Student: What is the target, and where does the binder sit?

Tutor: It is a MucR family transcriptional regulator from Rhodobacterales, possibly just one domain. A nanobody lies across a short strand, neighbouring loops and helices, a surface mixing hydrophobic and positively charged side chains. All structures and outcomes here come from computation, not measurement.

Student: I'll number each chain sequentially, without antibody numbering.

Target: MSGTGAGDGSGRGLRPRPAVPVETSVTPDYIICLETGRKLVLLRRHLRERLNLTPEEYRRKWGLPPEYPMAAPNYARKRAQIYP

Starting nanobody: EVQLVESGGGTVQPGGSLRLSCEVSGTISEILLMGWDRQAPGKQRELVATISDIDITHYADSVKGRFAISRDKDKNTVYLEMNNLKPEDTAVYYCDVYYWLDDGDYATISWGQGTQVTVSS

Co-folded model of the target and the binder:
Amino acid sequence: MSGTGAGDGSGRGLRPRPAVPVETSVTPDYIICLETGRKLVLLRRHLRERLNLTPEEYRRKWGLPPEYPMAAPNYARKRAQIYP
Amino acid sequence: EVQLVESGGGTVQPGGSLRLSCEVSGTISEILLMGWDRQAPGKQRELVATISDIDITHYADSVKGRFAISRDKDKNTVYLEMNNLKPEDTAVYYCDVYYWLDDGDYATISWGQGTQVTVSS
Repeated sequence: MSGTGAGDGSGRGLRPRPAVPVETSVTPDYIICLETGRKLVLLRRHLRERLNLTPEEYRRKWGLPPEYPMAAPNYARKRAQIYP
Repeated sequence: EVQLVESGGGTVQPGGSLRLSCEVSGTISEILLMGWDRQAPGKQRELVATISDIDITHYADSVKGRFAISRDKDKNTVYLEMNNLKPEDTAVYYCDVYYWLDDGDYATISWGQGTQVTVSS
């Protein structure tokens, strides 16, 4: 057990750690919530229903770009084809 | 845990018909979308048809007028009726289901193992 390592003088011991690396959190078929580790197709709803966060609050918390998706890309495309 | 089982594939002559089924089993709270994709050898997987939880449908241009997607809400089953089949319809057909899990907290996707459709000349 290496402890936290965060106490070594980097000053980063209190920053939140995501459930998975940000760069691996989005696939075409699902998004992994950085807060909960859940594989989801509807991230926006999960944030509101379980975490009481807006997409903007979530993106800010994790340093995400404004284009970070709130629904899995393939789901969003199929949904748009059904409901133009 | 959720499982999807496709059936109804087979070999048919051009102009023939087949009906595919995909039965979804396991703990599911609610369906969001269901659909069919297909993949021919050496080609990318492509969308065939999608149906929503209120029976609104979308079809790829290549199958419009020939294929019909439908579902049985009581059995969590989705169907694909394929009419006037052509050799270019030869592929492995996969069903996919977007759904809420039984505890209602999140939506996810599952895929079937695929069923072969062969339209022989």

The first mutant combines S52A in CDR2 with Y106T in CDR3. What do the old residues touch?

Tutor: Binder S52 hydrogen-bonds to target Y83, while binder Y106 lies against target R38 and L40, hydrogen-bonding to R38. The pair is a predicted gain and becomes the baseline. A52 still touches Y83, and T106 keeps the R38 bond and L40 contact. Binder D103 gains salt bridges to R38 and R50, and binder G104 a backbone bond to R45. The loop may settle better, but neither mutation can be credited alone.

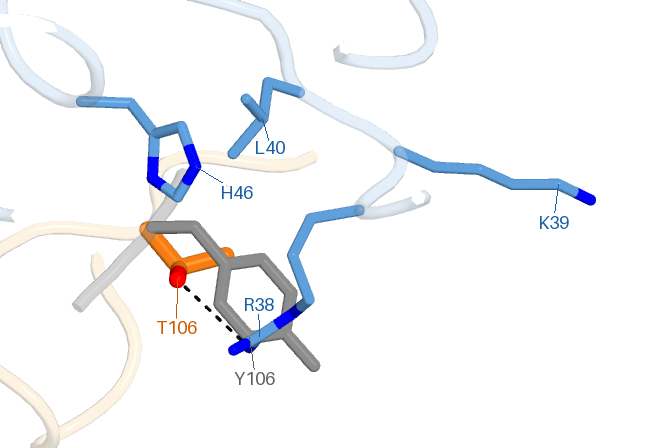
Y106T near target R38, K39, L40 and H46, with the old side chain gray, the new orange and target residues blue. Throughout, dashed lines are the polar contacts of just the one model drawn; the text counts only contacts that most of the models share.

Student: What about Y98W in CDR3?

Tutor: Y98 rests against target V41, Y75 and K78, and hydrogen-bonds to K78. Computed binding goes down. Tryptophan additionally reaches target D29 and N74 but loses the hydrogen bond, and binder I109 and W111 lose their contacts. The larger ring probably crowds its neighbours.

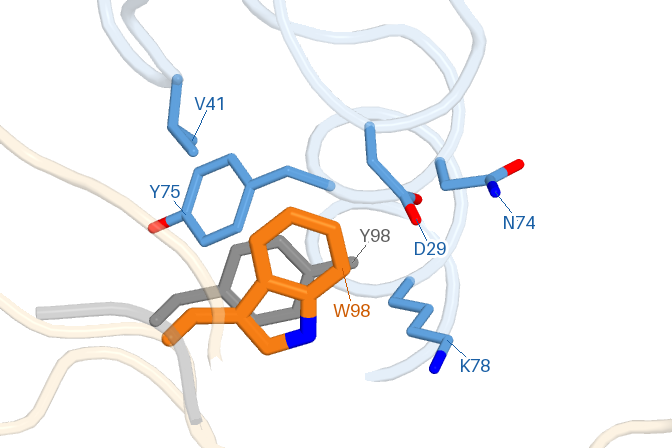
Y98W with target D29, V41, N74, Y75 and K78.

Student: And L33V in CDR1?

Tutor: L33 nestles among target Y75, K78 and I82. Predicted affinity is far lower, and the binder cannot be reliably placed. Valine is hydrophobic too, but may be too short to span this patch.

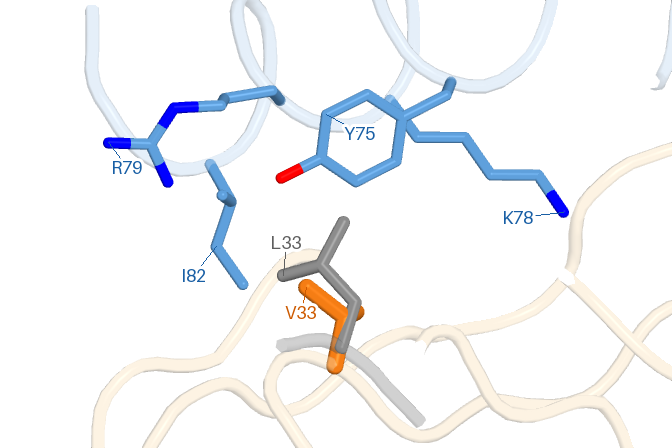
L33V laid onto the earlier pose, with target Y75, K78, R79 and I82.

Student: How does A52I fare?

Tutor: A52 touches only target Y83. The mutation is predicted to be deleterious. Isoleucine adds target R79 and I82, but binder L33, I56 and H58 all lose I82, suggesting that the extra bulk displaces useful packing.

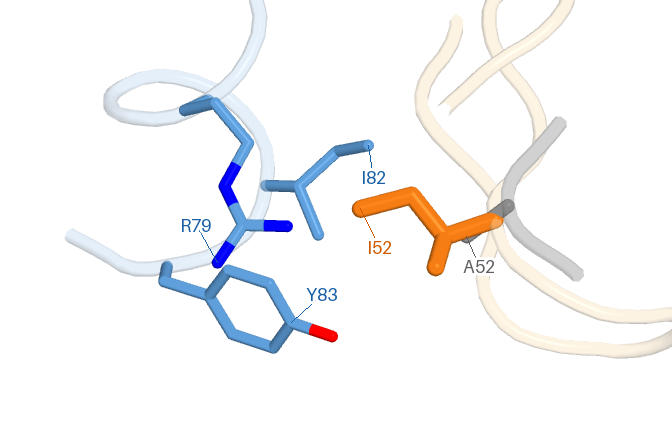
A52I with target R79, I82 and Y83.

Student: What does Y98R do?

Tutor: It replaces the ring that meets target V41, Y75 and K78. The predicted loss is large, with no dependable docking arrangement. Arginine lacks the ring and would put positive charge beside K78, either of which could matter.

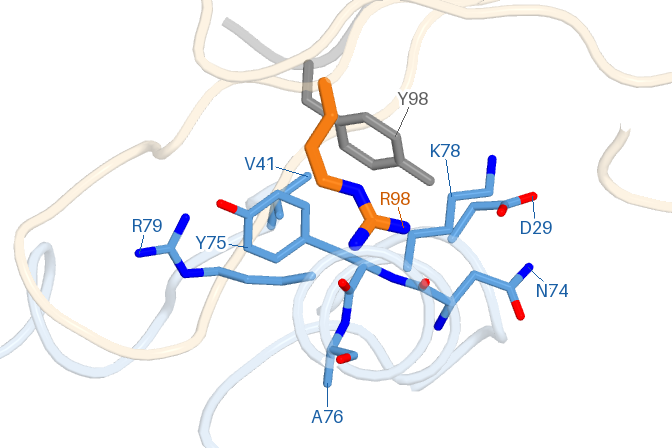
Y98R laid onto the earlier pose, with target residues including V41, Y75 and K78.

Student: And Y98Q together with W100D?

Tutor: Besides Y98, this changes CDR3's W100, which covers target L42 and R45. The mutant is a much poorer predicted binder, and its placement is uncertain. Trading both aromatics for polar groups probably removes too much packing, though their shares cannot be separated.

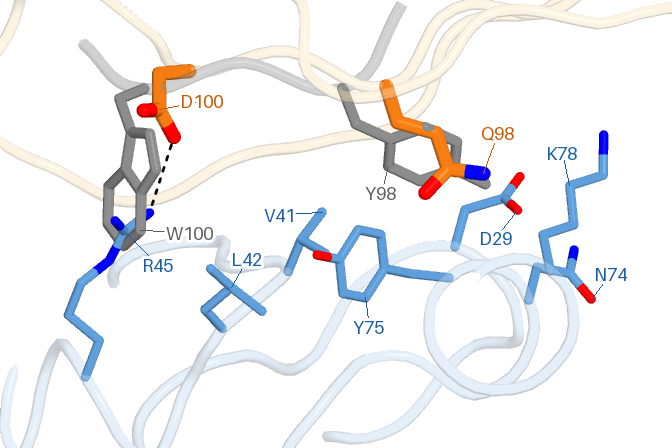
Y98Q and W100D with target residues including V41, L42, R45, Y75 and K78.

Student: What happens with L32H and D96G?

Tutor: L32 in CDR1 touches target Y75, and D96 in CDR3 forms a salt bridge with target K78. Computed binding falls sharply. H32 retains Y75, but G96 makes no lasting contact, binder L33 loses K78, and binder D105 approaches the like-charged target E49. Losing the salt bridge is a plausible cause, although histidine may contribute.

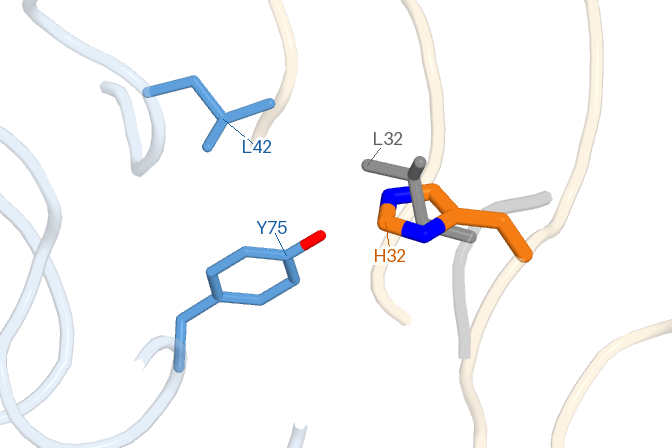
L32H with target L42 and Y75.

Student: How about L33S?

Tutor: Again this alters the leucine among target Y75, K78 and I82. It is predicted to be strongly deleterious, leaving no trustworthy complex. Like valine, serine is shorter, so leucine's hydrophobic reach seems important.

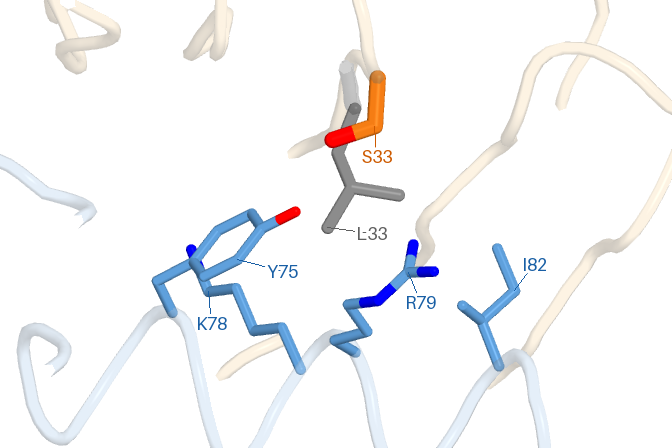
L33S laid onto the earlier pose, with target Y75, K78, R79 and I82.

Student: What about A107L in CDR3?

Tutor: A107 makes a backbone-to-backbone hydrogen bond with target V41 and touches target L42. The mutation is predicted to be neutral, so alanine stays. Leucine keeps both and adds packing against V41 and Y75, but binder Y98 loses its K78 bond and binder T106 loses L40. These changes may cancel.

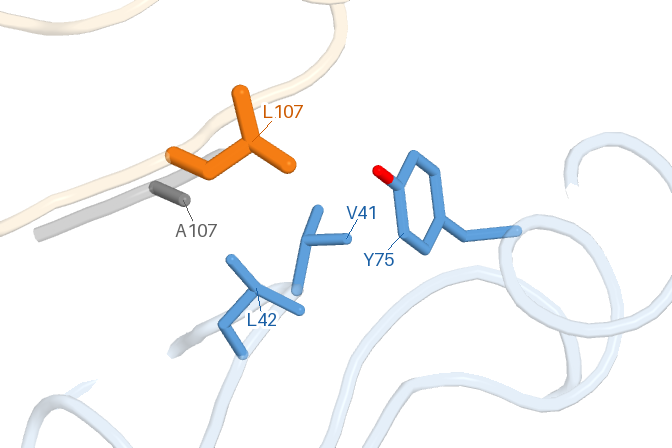
A107L with target V41, L42 and Y75.

Student: And W100Y?

Tutor: W100 lies over target L42 and R45. Predicted affinity is higher, and Y100 joins the baseline. Tyrosine keeps both contacts and hydrogen-bonds to R45, which also gains a salt bridge from binder E30. The slimmer ring may preserve packing while giving polar partners better access to the arginine.

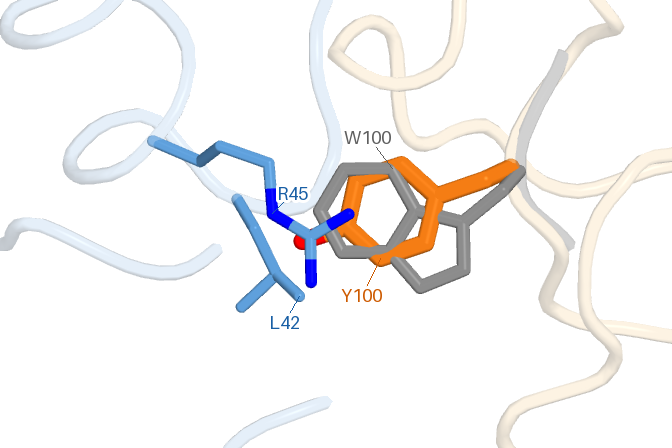
W100Y with target L42 and R45.

Student: How does A107W compare?

Tutor: The alanine sits beside target V41 and L42. This brings a large predicted loss. Tryptophan keeps the backbone bond and reaches target R45, but binder Y100 loses both L42 and its R45 bond. The rings probably compete for space.

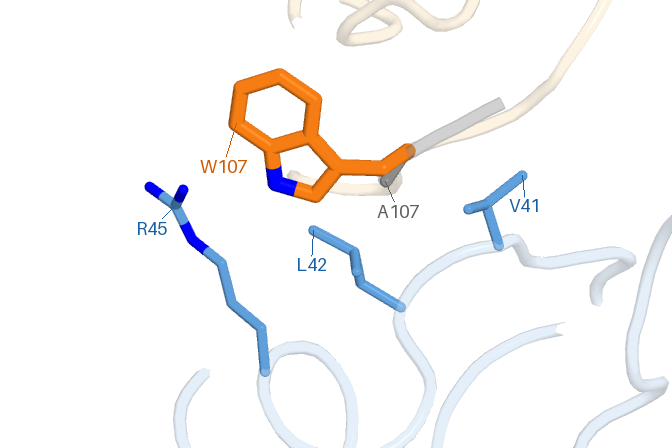
A107W with target V41, L42 and R45.

Student: What of Y98M with T106L?

Tutor: Y98 contacts target V41, Y75 and K78, while T106 bonds to target R38 and touches L40. Computed binding goes far down, and no reliable position emerges. Neither new side chain can make the old hydrogen bonds, and methionine has no ring, but either mutation could be responsible.

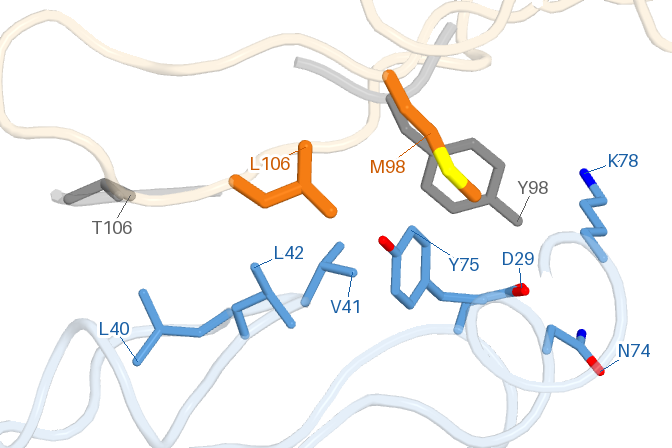
Y98M and T106L with target residues including L40, V41, Y75 and K78.

Student: And Y100N?

Tutor: Y100 covers target L42 and R45 and hydrogen-bonds to R45. The mutant is a far poorer predicted binder. Asparagine only grazes R45, suggesting that a small polar group cannot replace the ring's broad surface.

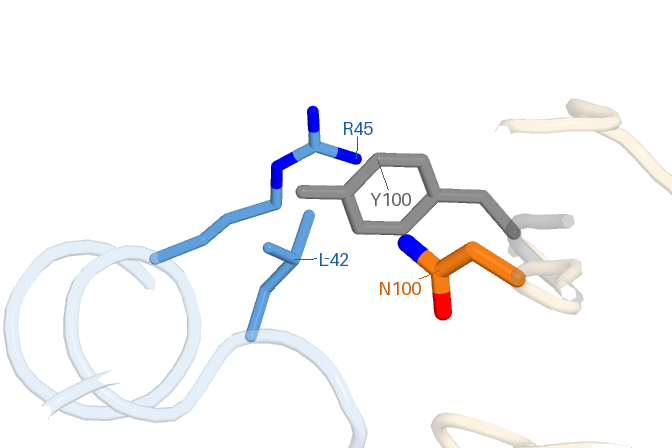
Y100N with target L42 and R45.

Student: What does T108M in CDR3 do?

Tutor: T108 only brushes target Y30 and V41. The mutation is predicted to be beneficial and enters the baseline. Methionine just skims target K39 and V41, while binder Y100 loses its R45 hydrogen bond and binder D103 its R38 salt bridge. The contacts do not explain this gain.

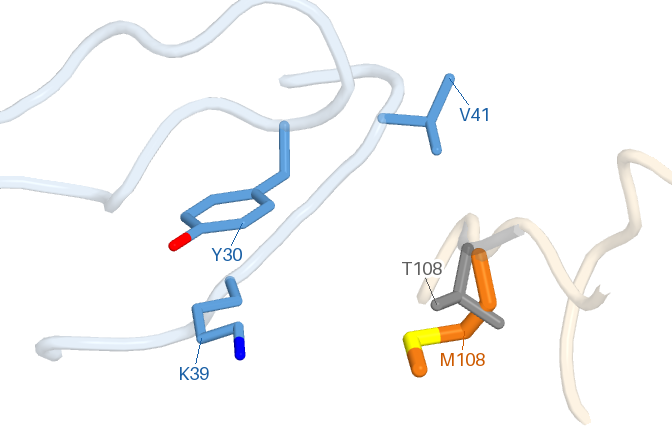
T108M with target Y30, K39 and V41.

Student: How about its neighbour, I109V?

Tutor: I109 leans on target V41. Predicted affinity is about the same, and isoleucine stays. Valine keeps that contact, so the extra carbon appears dispensable.

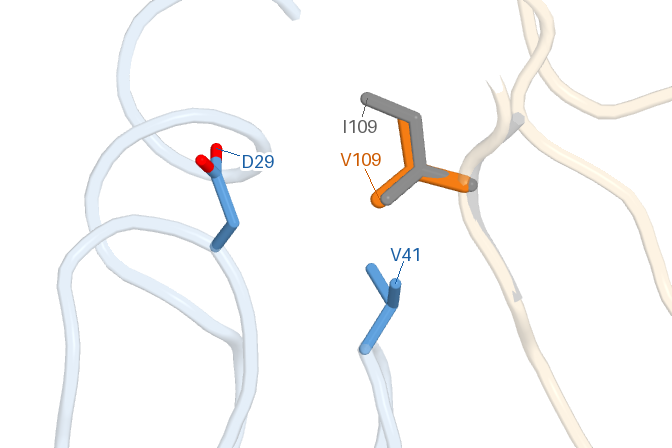
I109V with target D29 and V41.

Student: And I56T in CDR2?

Tutor: I56 meets target I82 and Y83. Computed binding hardly moves, so the baseline stands. Threonine keeps I82 and gives up Y83, suggesting that this position tolerates a smaller, more polar residue.

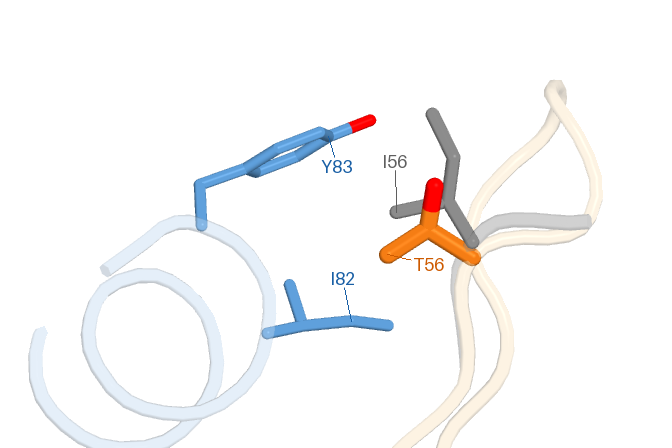
I56T with target I82 and Y83.

Student: What about D96Y with A107Y?

Tutor: D96 pairs with target K78, while A107 bonds to target V41's backbone and touches L42. The predicted loss is large. Y96 touches K78 without a salt bridge, and Y107 lies against L40 and V41 without the backbone bond. Binder Y98 also loses its K78 bond. The added packing apparently cannot replace these polar links, though neither mutation is isolated.

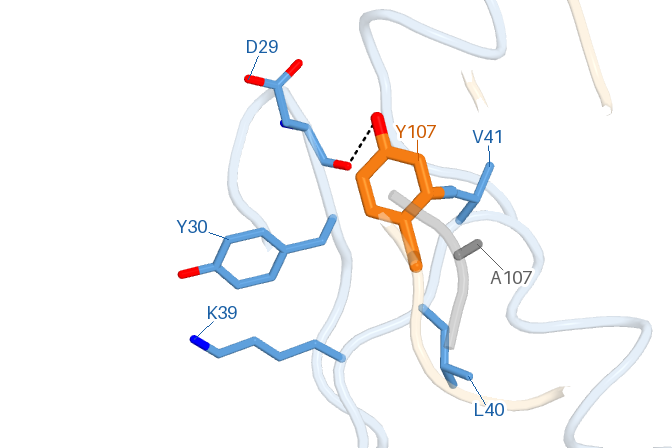
A107Y, with the old binder laid onto the new pose, near target D29, Y30, K39, L40 and V41.

Student: How does Y100P fare?

Tutor: In this baseline, Y100 rests on target L42 and R45. Predicted affinity is much lower. Proline holds no steady contact and may also distort the loop. As with asparagine, the missing aromatic surface is a likely cause.

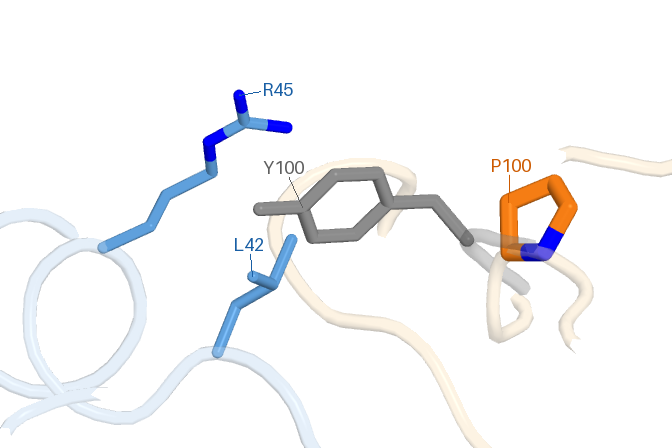
Y100P with target L42 and R45.

Student: And Y98R on the current baseline?

Tutor: Y98 still meets target V41, Y75 and K78, with its K78 hydrogen bond. The mutation is again predicted to be strongly deleterious, and the binder's position is unresolved. The intervening changes apparently do not relieve the need for tyrosine here.

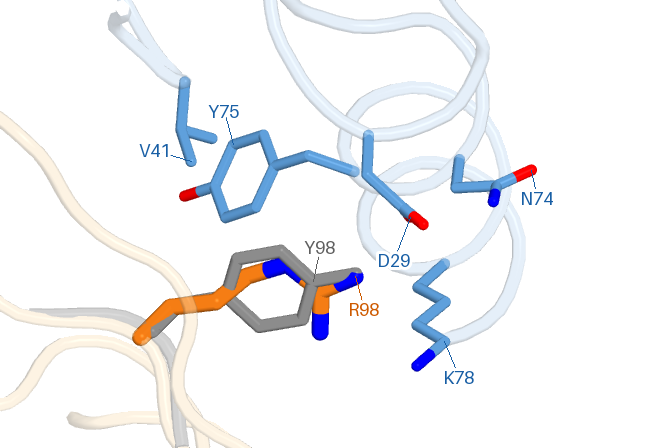
Y98R laid onto the earlier pose, with target D29, V41, N74, Y75 and K78.

Student: Which design is best overall?

Tutor: The one carrying S52A, Y106T, W100Y and T108M. It is a far better predicted binder than the start, with a confidently modelled interface.

Final nanobody: EVQLVESGGGTVQPGGSLRLSCEVSGTISEILLMGWDRQAPGKQRELVATIADIDITHYADSVKGRFAISRDKDKNTVYLEMNNLKPEDTAVYYCDVYYYLDDGDTAMISWGQGTQVTVSS

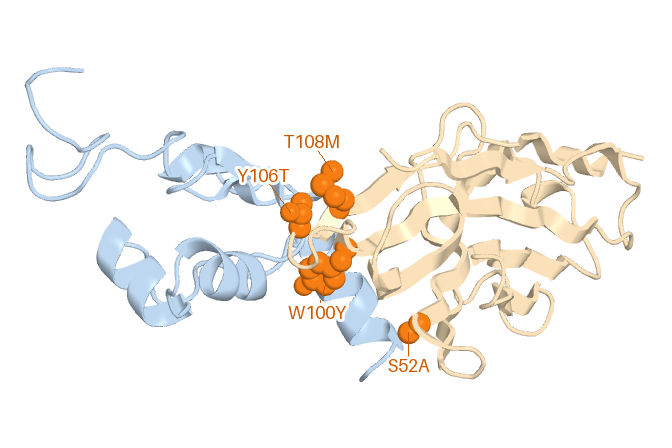
The final complex, with the target pale blue, the binder pale orange and side chains differing from the start as orange spheres.

Student: So what does this target want from a binder?

Tutor: The predictions favor leucine at binder 33 and tyrosine at 98 around target Y75 and K78, probably supported by binder D96's salt bridge. Over target L42 and R45, they favor an aromatic at 100, tyrosine ahead of tryptophan. Binder 107 bonds to target V41's backbone and accepts alanine or leucine, while binder E30 and D105 offer negative charge to target R45 and R50.

They also favor a small residue at binder 52, threonine at 106 (seen only alongside A52) and, for unclear reasons, methionine at 108. Binder positions 56 and 109 tolerate modest trimming. Avoid shortening 33, replacing the tyrosine at 98, removing the ring at 100, or crowding 52 and 107, where extra contacts can come at their neighbours' expense.